Engineer: The target is cob(I)yrinic acid a,c-diamide adenosyltransferase.

Target sequence: MTDITLDQALVVLDAARTKADETGVPSTISVLDAGARTVATVRQDGAPLISVDSSLAKARTAVFFQSPTAALVPAVQPGAPLYTLGDATAEQLTFLAGGRPIVDAQGNVIGAVGSGGGTPDQDDVIAQAAAGALNL

Starting binder: SFREMRAIAKGARILAPLFDSEEIEPGELEENVAFFRRNPAAARLLRHLARHHPDAPVWQRLVERLDS

The predicted pose of the binder on its target:
Amino acid sequence: MTDITLDQALVVLDAARTKADETGVPSTISVLDAGARTVATVRQDGAPLISVDSSLAKARTAVFFQSPTAALVPAVQPGAPLYTLGDATAEQLTFLAGGRPIVDAQGNVIGAVGSGGGTPDQDDVIAQAAAGALNL
Amino acid sequence: SFREMRAIAKGARILAPLFDSEEIEPGELEENVAFFRRNPAAARLLRHLARHHPDAPVWQRLVERLDS
Repeated sequence: MTDITLDQALVVLDAARTKADETGVPSTISVLDAGARTVATVRQDGAPLISVDSSLAKARTAVFFQSPTAALVPAVQPGAPLYTLGDATAEQLTFLAGGRPIVDAQGNVIGAVGSGGGTPDQDDVIAQAAAGALNL
Repeated sequence: SFREMRAIAKGARILAPLFDSEEIEPGELEENVAFFRRNPAAARLLRHLARHHPDAPVWQRLVERLDS
């Protein structure tokens, strides 16, 4: 079992915070391990309180689907194949951009990062910068 | 549980591209049937989605095969 370490999560969070500052978007960023358990969460001053829960749910969704949450958005729209997927699960998931798996050099998902506070595109850019920060 | 949620997620990823398909290769059908038989949580998702999309013929085929 390979889980992201705390030291790695702190690198991920620092990259996310830096990107959020560059975009001017006060954000909450959450890092989960490969079992979808919280490692660390950072709430920037001024981030909307809803972003606490949304950052966690985005990271959780990215762990379970092993995919950026942005890639899942089209499939859950009205008329799309997975529109009722949320009704079939007990876990709190969010099918919004801003969640990304963190992958090691062997292609294993070791965790995920979720970012909330901006538009979907802003949240995805922040999560992407964070997920790539470990240079694995 | 974590394993059940991973199976649901993998099941969803199998099913989404098949939504608009009218046919499925026999080998792919057998592989997918085997996956859903091994993963009851994912099979519950399949039945849930198929119920909401009676006009998705490959999904209906999968449910039929699970029931046989």

Analyst: All structures and binding effects here are computed, not measured.

Engineer: The first variant is R13G/W59Y. In the binder's first helix, Arg13 lies against target Phe65 and hydrogen-bonds to its backbone. Trp59, in the fourth helix, rests on target Pro81. What's the binding verdict?

Analyst: Unfavorable: much weaker predicted binding, with no reliable placement on the target. Glycine removes the side chain and tends to destabilize helices, which could explain this, but the two mutations aren't separated. The starting design remains our template.

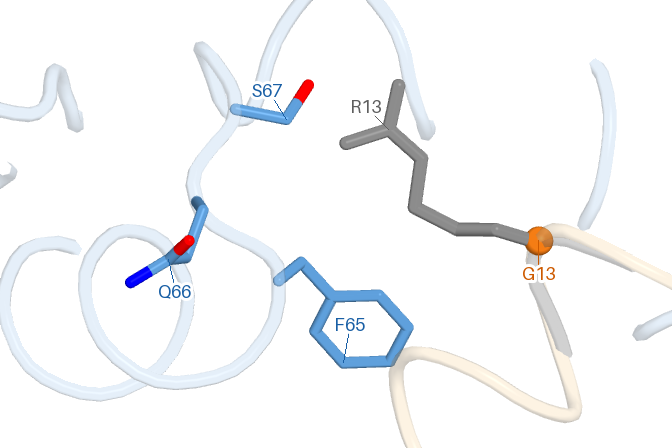
R13G laid onto the earlier pose near target Phe65, Gln66 and Ser67, with the old side chain gray, the new residue orange and the target blue. In every panel, a dashed line is a polar contact in that particular model; the text goes by what most predictions agree on, which may be fewer bonds.

Engineer: Binder Ile14, in the first helix, has no lasting target contact, while Leu45, in the third, meets target Leu85. How would I14R/L45M fare?

Analyst: Likely better than the template, so both mutations carry forward. Met45 keeps target Leu85 and also reaches Ala88, though binder Ala16 loses target Leu82. Arg14 stays out of the interface. The longer, flexible methionine may suit that nonpolar patch, but I can't credit it alone.

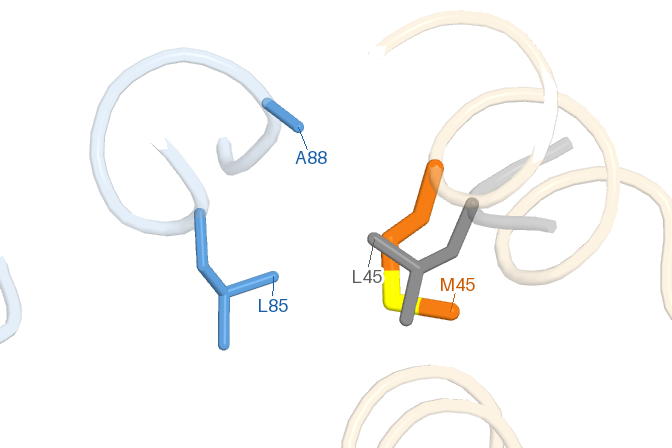
L45M beside target Leu85 and Ala88.

Engineer: In this template, Arg13 still bonds to the backbone of target Phe65, and Trp59 covers target Pro81. Is R13F/W59L bad news for binding?

Analyst: Yes, predicted binding is weaker. Phe13 trades the hydrogen bond for nonpolar contact with target Phe65, while Leu59 has no consistent partner. Uncovering the proline may be the cost, although either mutation could be responsible.

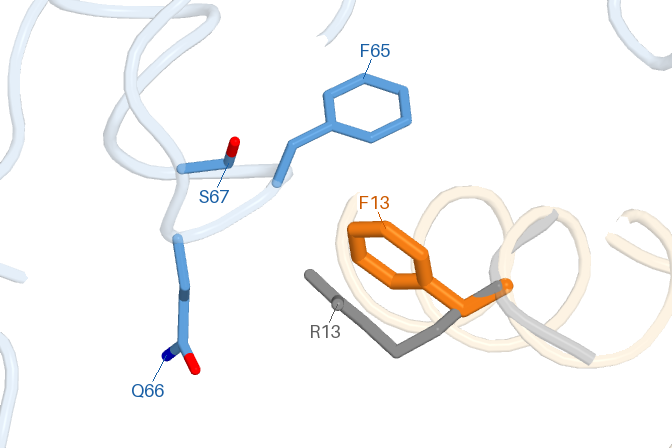
R13F near target Phe65, Gln66 and Ser67.

Engineer: The binder's terminal Ser1 grazes target Glu91, and first-helix Met5 sits among target Phe64, Thr89, Glu91 and Leu93. Is binding preserved, improved or reduced following S1G/M5D?

Analyst: Greatly reduced, in the prediction. Gly1 makes no stable contact. Asp5 hydrogen-bonds to the backbone of target Ala90 and Glu91, but loses Leu93 and brings its negative charge close to that of Glu91. Repulsion and the cost of stripping water from a carboxylate plausibly outweigh the new bonds.

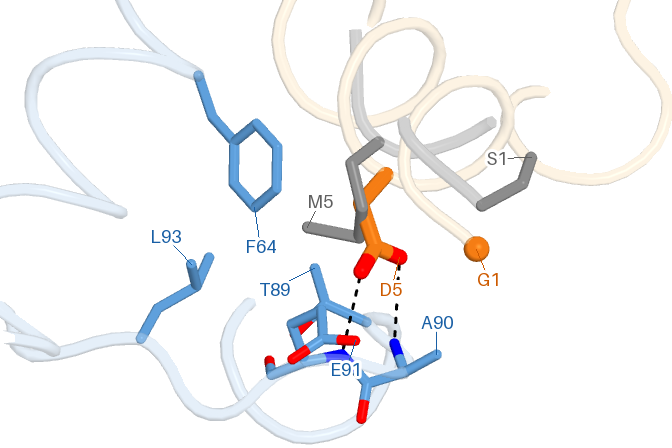
S1G/M5D with target Phe64, Thr89, Ala90, Glu91 and Leu93.

Engineer: Leu49, in the binder's third helix, leans on target Leu82. What's the verdict on L49F?

Analyst: Unfavorable: weaker modelled binding. Phe49 touches both Leu82 and Leu85 of the target, and binder Ala16 regains target Leu82. These added contacts don't explain the decline.

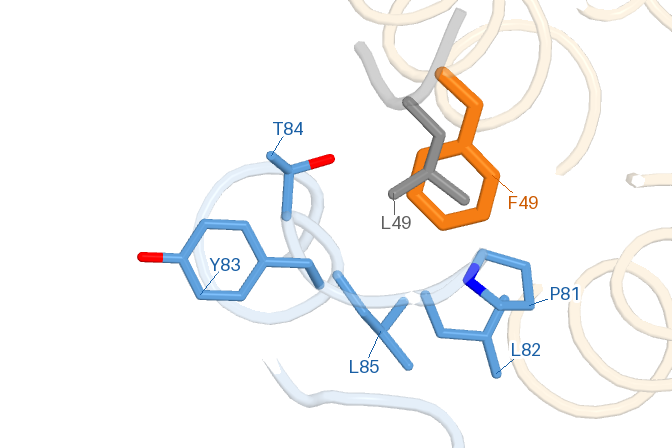
L49F beside the target stretch from Pro81 to Leu85.

Engineer: Phe2, early in the binder's first helix, nestles against target Ala34, Gly35, Ala36 and Phe64. His52, in the third helix, meets target Thr84. Were the binder to carry F2K/H52S, how would it do?

Analyst: Likely far worse than the template, and no dependable bound arrangement emerges. A charged lysine seems a poor substitute for a ring on that nonpolar surface, though shortening His52 may also hurt.

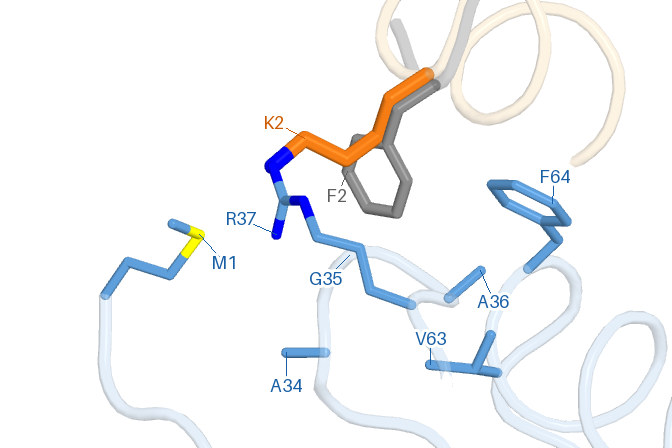
F2K near target Ala34, Gly35, Ala36, Arg37 and Phe64.

Engineer: F2Q/H53I replaces the same ring along with His53, a binder loop residue that skims target Ala80 and Pro81. Is that bad news?

Analyst: Yes, binding is expected to be much weaker. The binder's position is again too uncertain to read contacts from. Losing Phe2 is common to this variant and the previous one, which points toward the ring without isolating it.

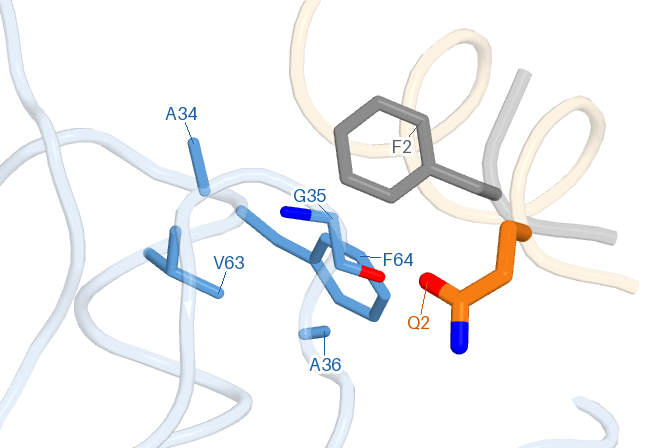
F2Q with target Ala34, Gly35, Ala36, Val63 and Phe64.

Engineer: R13L alone gives up the hydrogen bond from binder Arg13 to the backbone of target Phe65. Does binding hold, improve or fall?

Analyst: It improves in the prediction, and R13L joins the template. Leu13 lies against target Phe65, and binder Ala16 recovers target Leu82. Leucine favors helices, and covering the aromatic side chain is apparently worth more here than arginine's hydrogen bond.

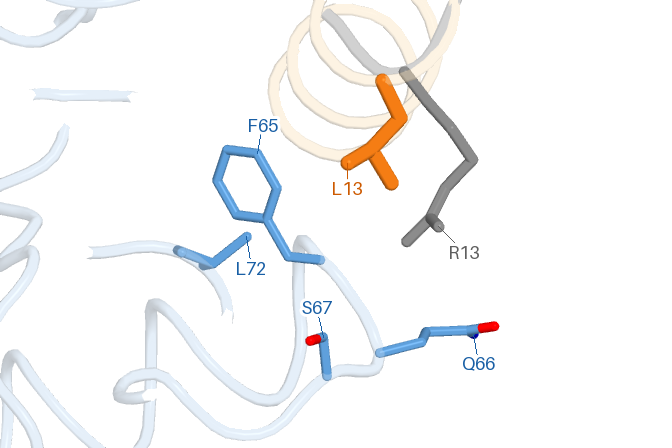
R13L near target Phe65, Gln66, Ser67 and Leu72.

Engineer: Binder Trp59 still rests on target Pro81. What's the verdict on W59Y by itself?

Analyst: Indifferent: no real change in computed binding, so Trp59 stays. Tyr59 hydrogen-bonds to the backbone of target Pro81, while binder Phe19 picks up target Gly79 and Ala80, and binder His48 reaches target Asp87. This tolerance suggests that R13G is the main problem in the first variant, although the template differs.

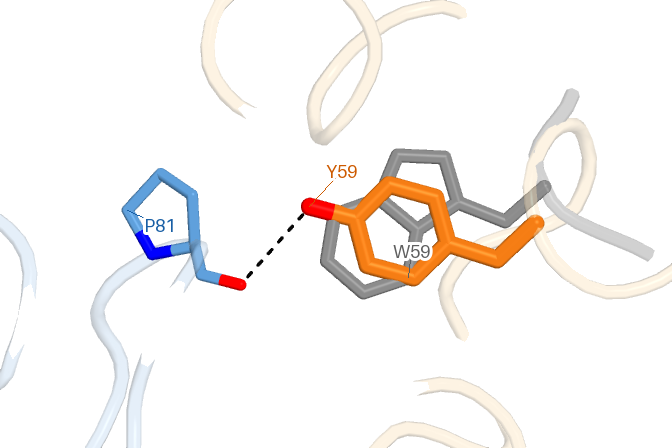
W59Y beside target Pro81.

Engineer: Asp67, in the binder's fourth helix, has no persistent contact with the target. How would D67E compare with the template?

Analyst: Likely on par, and it isn't adopted. Glu67 keeps the charge and also stays off the target, so there is probably little for it to alter.

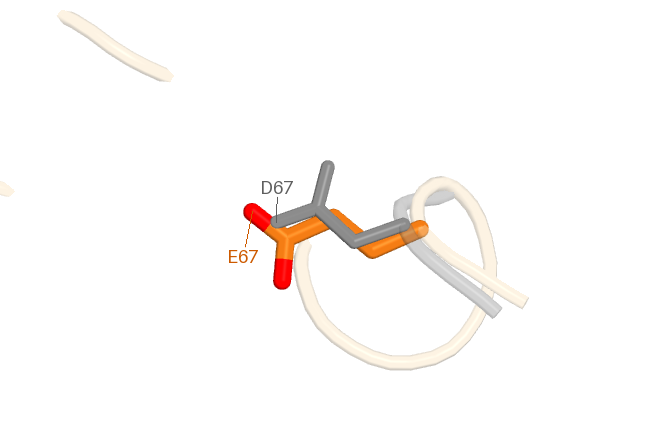
D67E, with no target residue close enough to draw.

Engineer: Binder Phe2 now touches target Val63 as well as Ala34, Gly35, Ala36 and Phe64. Ala9, along the same helix, faces target Phe64 and Phe65. Is F2L/A9I bad news?

Analyst: Yes, predicted binding drops sharply. Leu2 retains only target Gly35 and Phe64, and Ile9 finds no new partners. Binder Arg6 shifts its hydrogen bond from the backbone of target Phe64 to that of Ala34. Leucine may underfill the ring's site, while isoleucine may crowd a close approach.

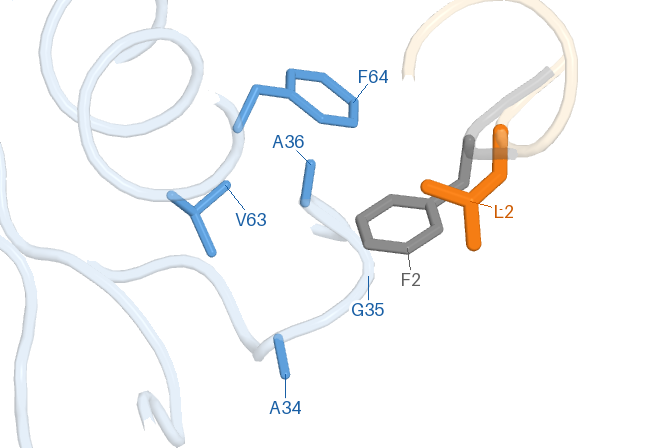
F2L against target Ala34, Gly35, Ala36, Val63 and Phe64.

Engineer: F2W/L13F enlarges both that ring and binder Leu13, the neighbor of target Phe65. Is binding preserved, improved or reduced?

Analyst: Strongly reduced, as modelled. Trp2 touches target Met1, Gly35 and Phe64 and bonds to the Ala34 backbone, but leaves Ala36 and Val63. Phe13 keeps target Phe65. Binder Ala9 loses target Phe64, and binder Ala16 loses target Pro81 and Leu82, so the added bulk may displace the first helix.

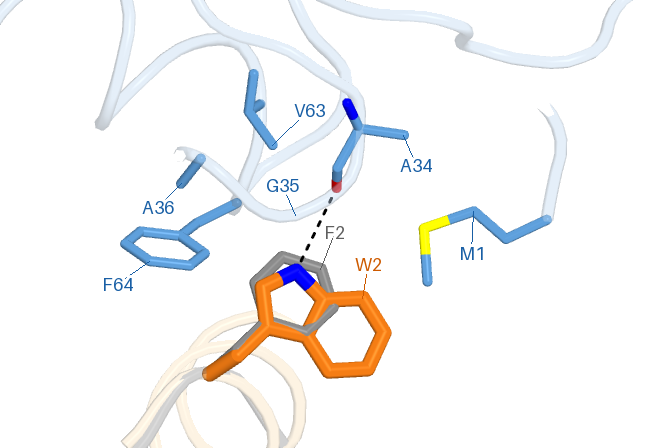
F2W among target Met1, Ala34, Gly35, Ala36, Val63 and Phe64.

Engineer: F2L/L49A shrinks binder Phe2 and also Leu49, which in this template only brushes target Pro81, Leu82, Thr84 and Leu85. What's the verdict?

Analyst: Unfavorable: much weaker expected binding, with no trustworthy pose. Both variants containing F2L fare badly, which casts suspicion on it, but alanine at 49 could also loosen the binder's own packing.

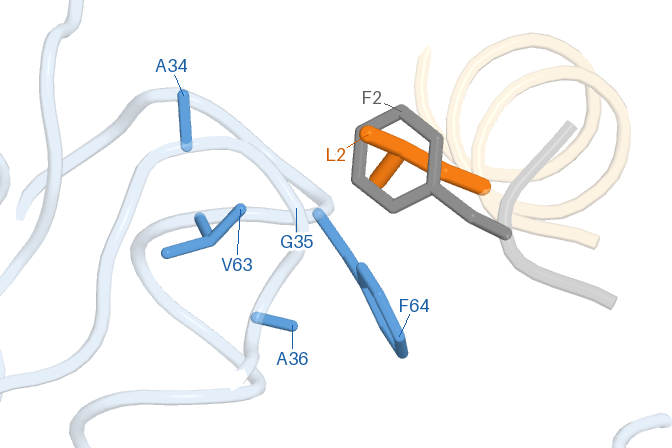
F2L near target Ala34, Gly35, Ala36, Val63 and Phe64.

Engineer: With binder Leu13 lying on target Phe65, how would L13Y alone fare?

Analyst: Likely level with the template, which keeps leucine. Tyr13 both contacts target Phe65 and hydrogen-bonds to its backbone, and binder His53 bonds to the backbone of target Ala80. However, binder Phe2, Ala9 and Ala16 lose target Val63, Phe64 and Leu82, respectively. Gains and losses may cancel, and an aromatic ring at 13 appears acceptable in itself.

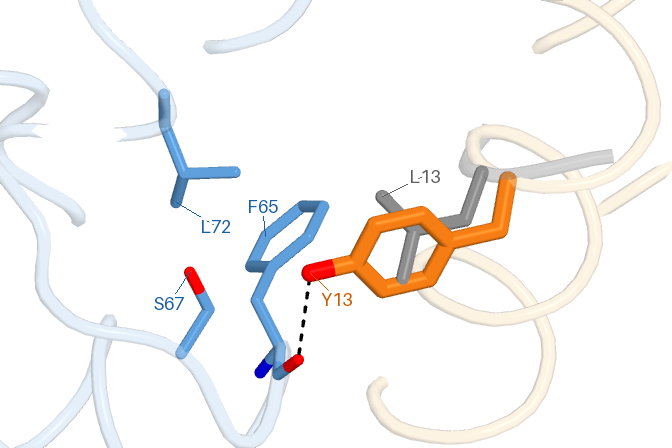
L13Y with target Phe65, Ser67 and Leu72.

Engineer: Binder Met5 spans target Phe64, Thr89, Glu91 and Leu93. Its neighbor Arg6 lies along target Phe64 and Gln66, bonding to the Phe64 backbone. Is M5Q/R6E bad news?

Analyst: Yes, the predicted loss is large. Gln5 keeps only target Phe64 and Glu91, Glu6 hardly reaches Phe64, and binder Phe2 loses target Val63. Glutamate cannot donate arginine's hydrogen bond, and glutamine is more polar than methionine, so both may contribute.

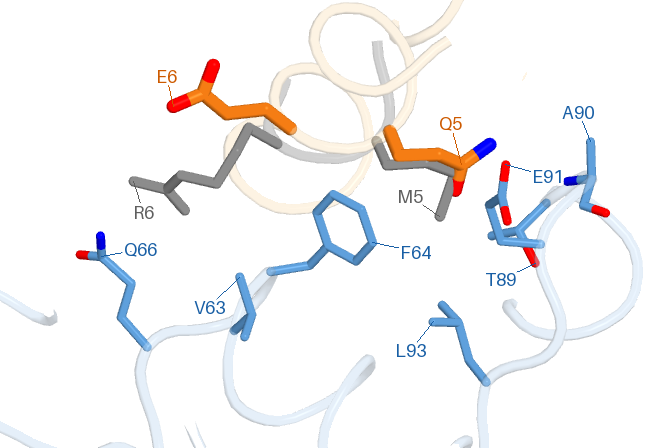
M5Q/R6E near target Phe64, Gln66, Thr89, Glu91 and Leu93.

Engineer: F2V/M45L removes the Phe2 ring from its site by target Gly35 and Phe64, and reverts binder Met45, which touches target Leu85 and Ala88. Does binding hold, improve or fall?

Analyst: It falls in the prediction. Val2 reaches only target Gly35, and Leu45 only target Leu85. Both side chains cover less nonpolar surface, a likely cause that I can't apportion between them.

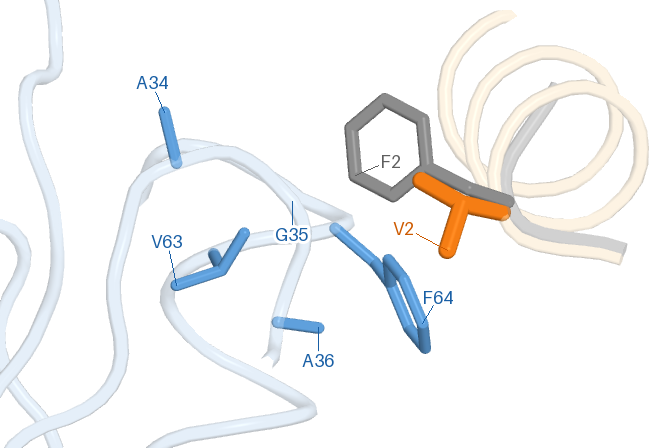
F2V beside target Ala34, Gly35, Ala36, Val63 and Phe64.

Engineer: In the binder's first helix, Ile8 contacts target Thr89 and Leu13 contacts target Phe65. What's the verdict on I8L/L13A?

Analyst: Unfavorable: weaker computed binding. Leu8 makes only glancing contact with target Phe65, Leu85 and Thr89, and Ala13 has no steady partner. Binder Phe2, Ala9 and Ala16 also shed contacts. Alanine is probably too short to reach target Phe65 from 13, though I8L may share the blame.

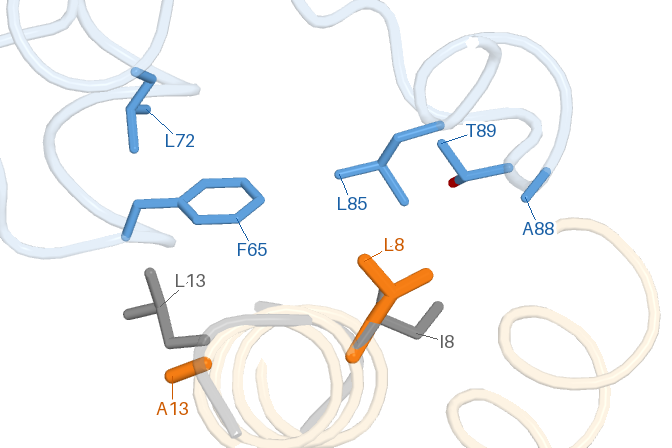
I8L/L13A with target Phe65, Leu72, Leu85, Ala88 and Thr89.

Engineer: Binder Met5 still meets target Phe64, Thr89, Glu91 and Leu93, while first-helix Ala16 sits by target Pro81 and Leu82. How would a binder carrying M5V/A16I fare?

Analyst: Likely better, and it becomes the template. Val5 keeps only target Phe64 and Glu91, but Ile16 adds target Ala75 to Pro81 and Leu82. Binder Ala12 gains target Phe65, and binder His48 gains target Asp87. Isoleucine may fill space that alanine leaves open, though neither mutation is tested alone.

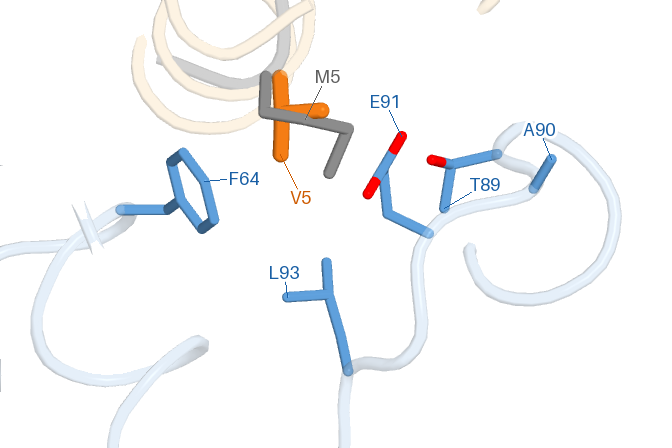
M5V near target Phe64, Thr89, Ala90, Glu91 and Leu93.

Engineer: Binder Phe2 retains target Ala34, Gly35, Ala36, Val63 and Phe64, and binder Arg6 hydrogen-bonds to target Gln66 and the Phe64 backbone. Is F2Y/R6E bad news?

Analyst: Yes, predicted binding is far weaker. Tyr2 contacts only target Ala36, and Glu6 touches target Phe64 without either hydrogen bond. Binder Ile16 also loses target Ala75. The added hydroxyl may fit poorly, but R6E appears in another large decline and could account for much of this one.

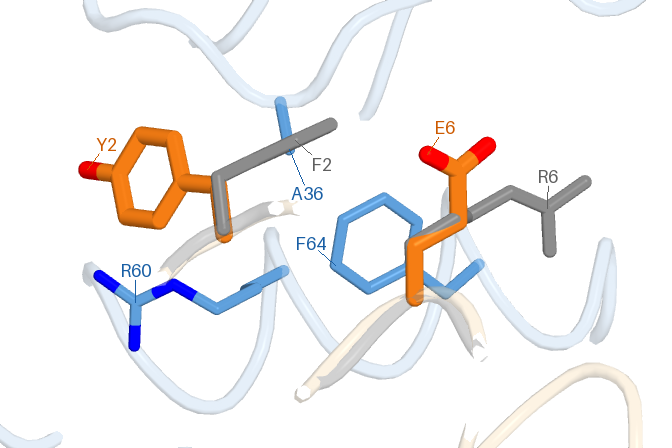
F2Y/R6E near target Ala36, Arg60 and Phe64, with the old binder laid onto the new pose.

Engineer: Which design comes out best overall?

Analyst: The one carrying M5V/R13L/I14R/A16I/L45M. It is predicted to bind far better than the starting design, with a confidently modelled interface.

Final binder: SFREVRAIAKGALRLIPLFDSEEIEPGELEENVAFFRRNPAAARMLRHLARHHPDAPVWQRLVERLDS

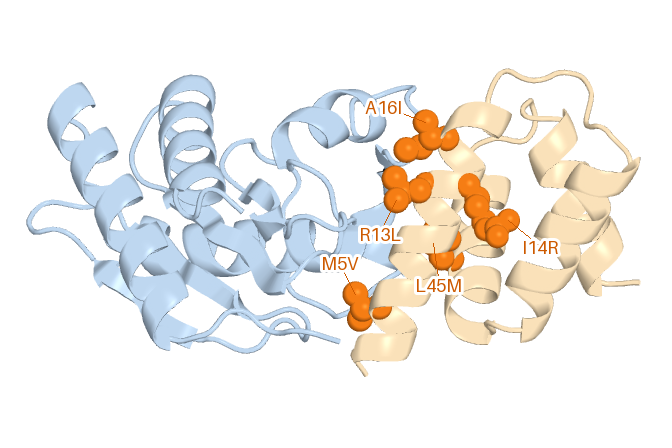
The final complex, with the target pale blue, the binder pale orange and the side chains that differ from the start as orange spheres.

Engineer: What does this target want from a binder?

Analyst: The predictions favor a largely nonpolar first-helix face. They prefer phenylalanine at binder position 2, between the target's Ala34 to Ala36 loop and its Val63 and Phe64, and arginine at 6, bonding to target Gln66 and the Phe64 backbone. Every variant replacing either does worse, though always alongside another mutation. Small alanines at 9 and 12 sit close to target Phe65, while 13 suits a side chain able to cover it, such as leucine or tyrosine. Valine at 5 and isoleucine at 16 are favored as a pair.

Along the target stretch from Pro81 to Ala88, the favored binder places Phe19 and Trp59 on the proline, with tyrosine also acceptable at 59. Binder Leu49 meets target Leu82, binder His48 and His52 meet target Thr84, and binder Met45, adopted together with Arg14, covers target Leu85 and Ala88.

The predictions argue against acidic residues at binder positions 5 and 6, very small ones at 13, and phenylalanine at 49. Extra contacts or hydrogen bonds don't by themselves ensure stronger predicted binding.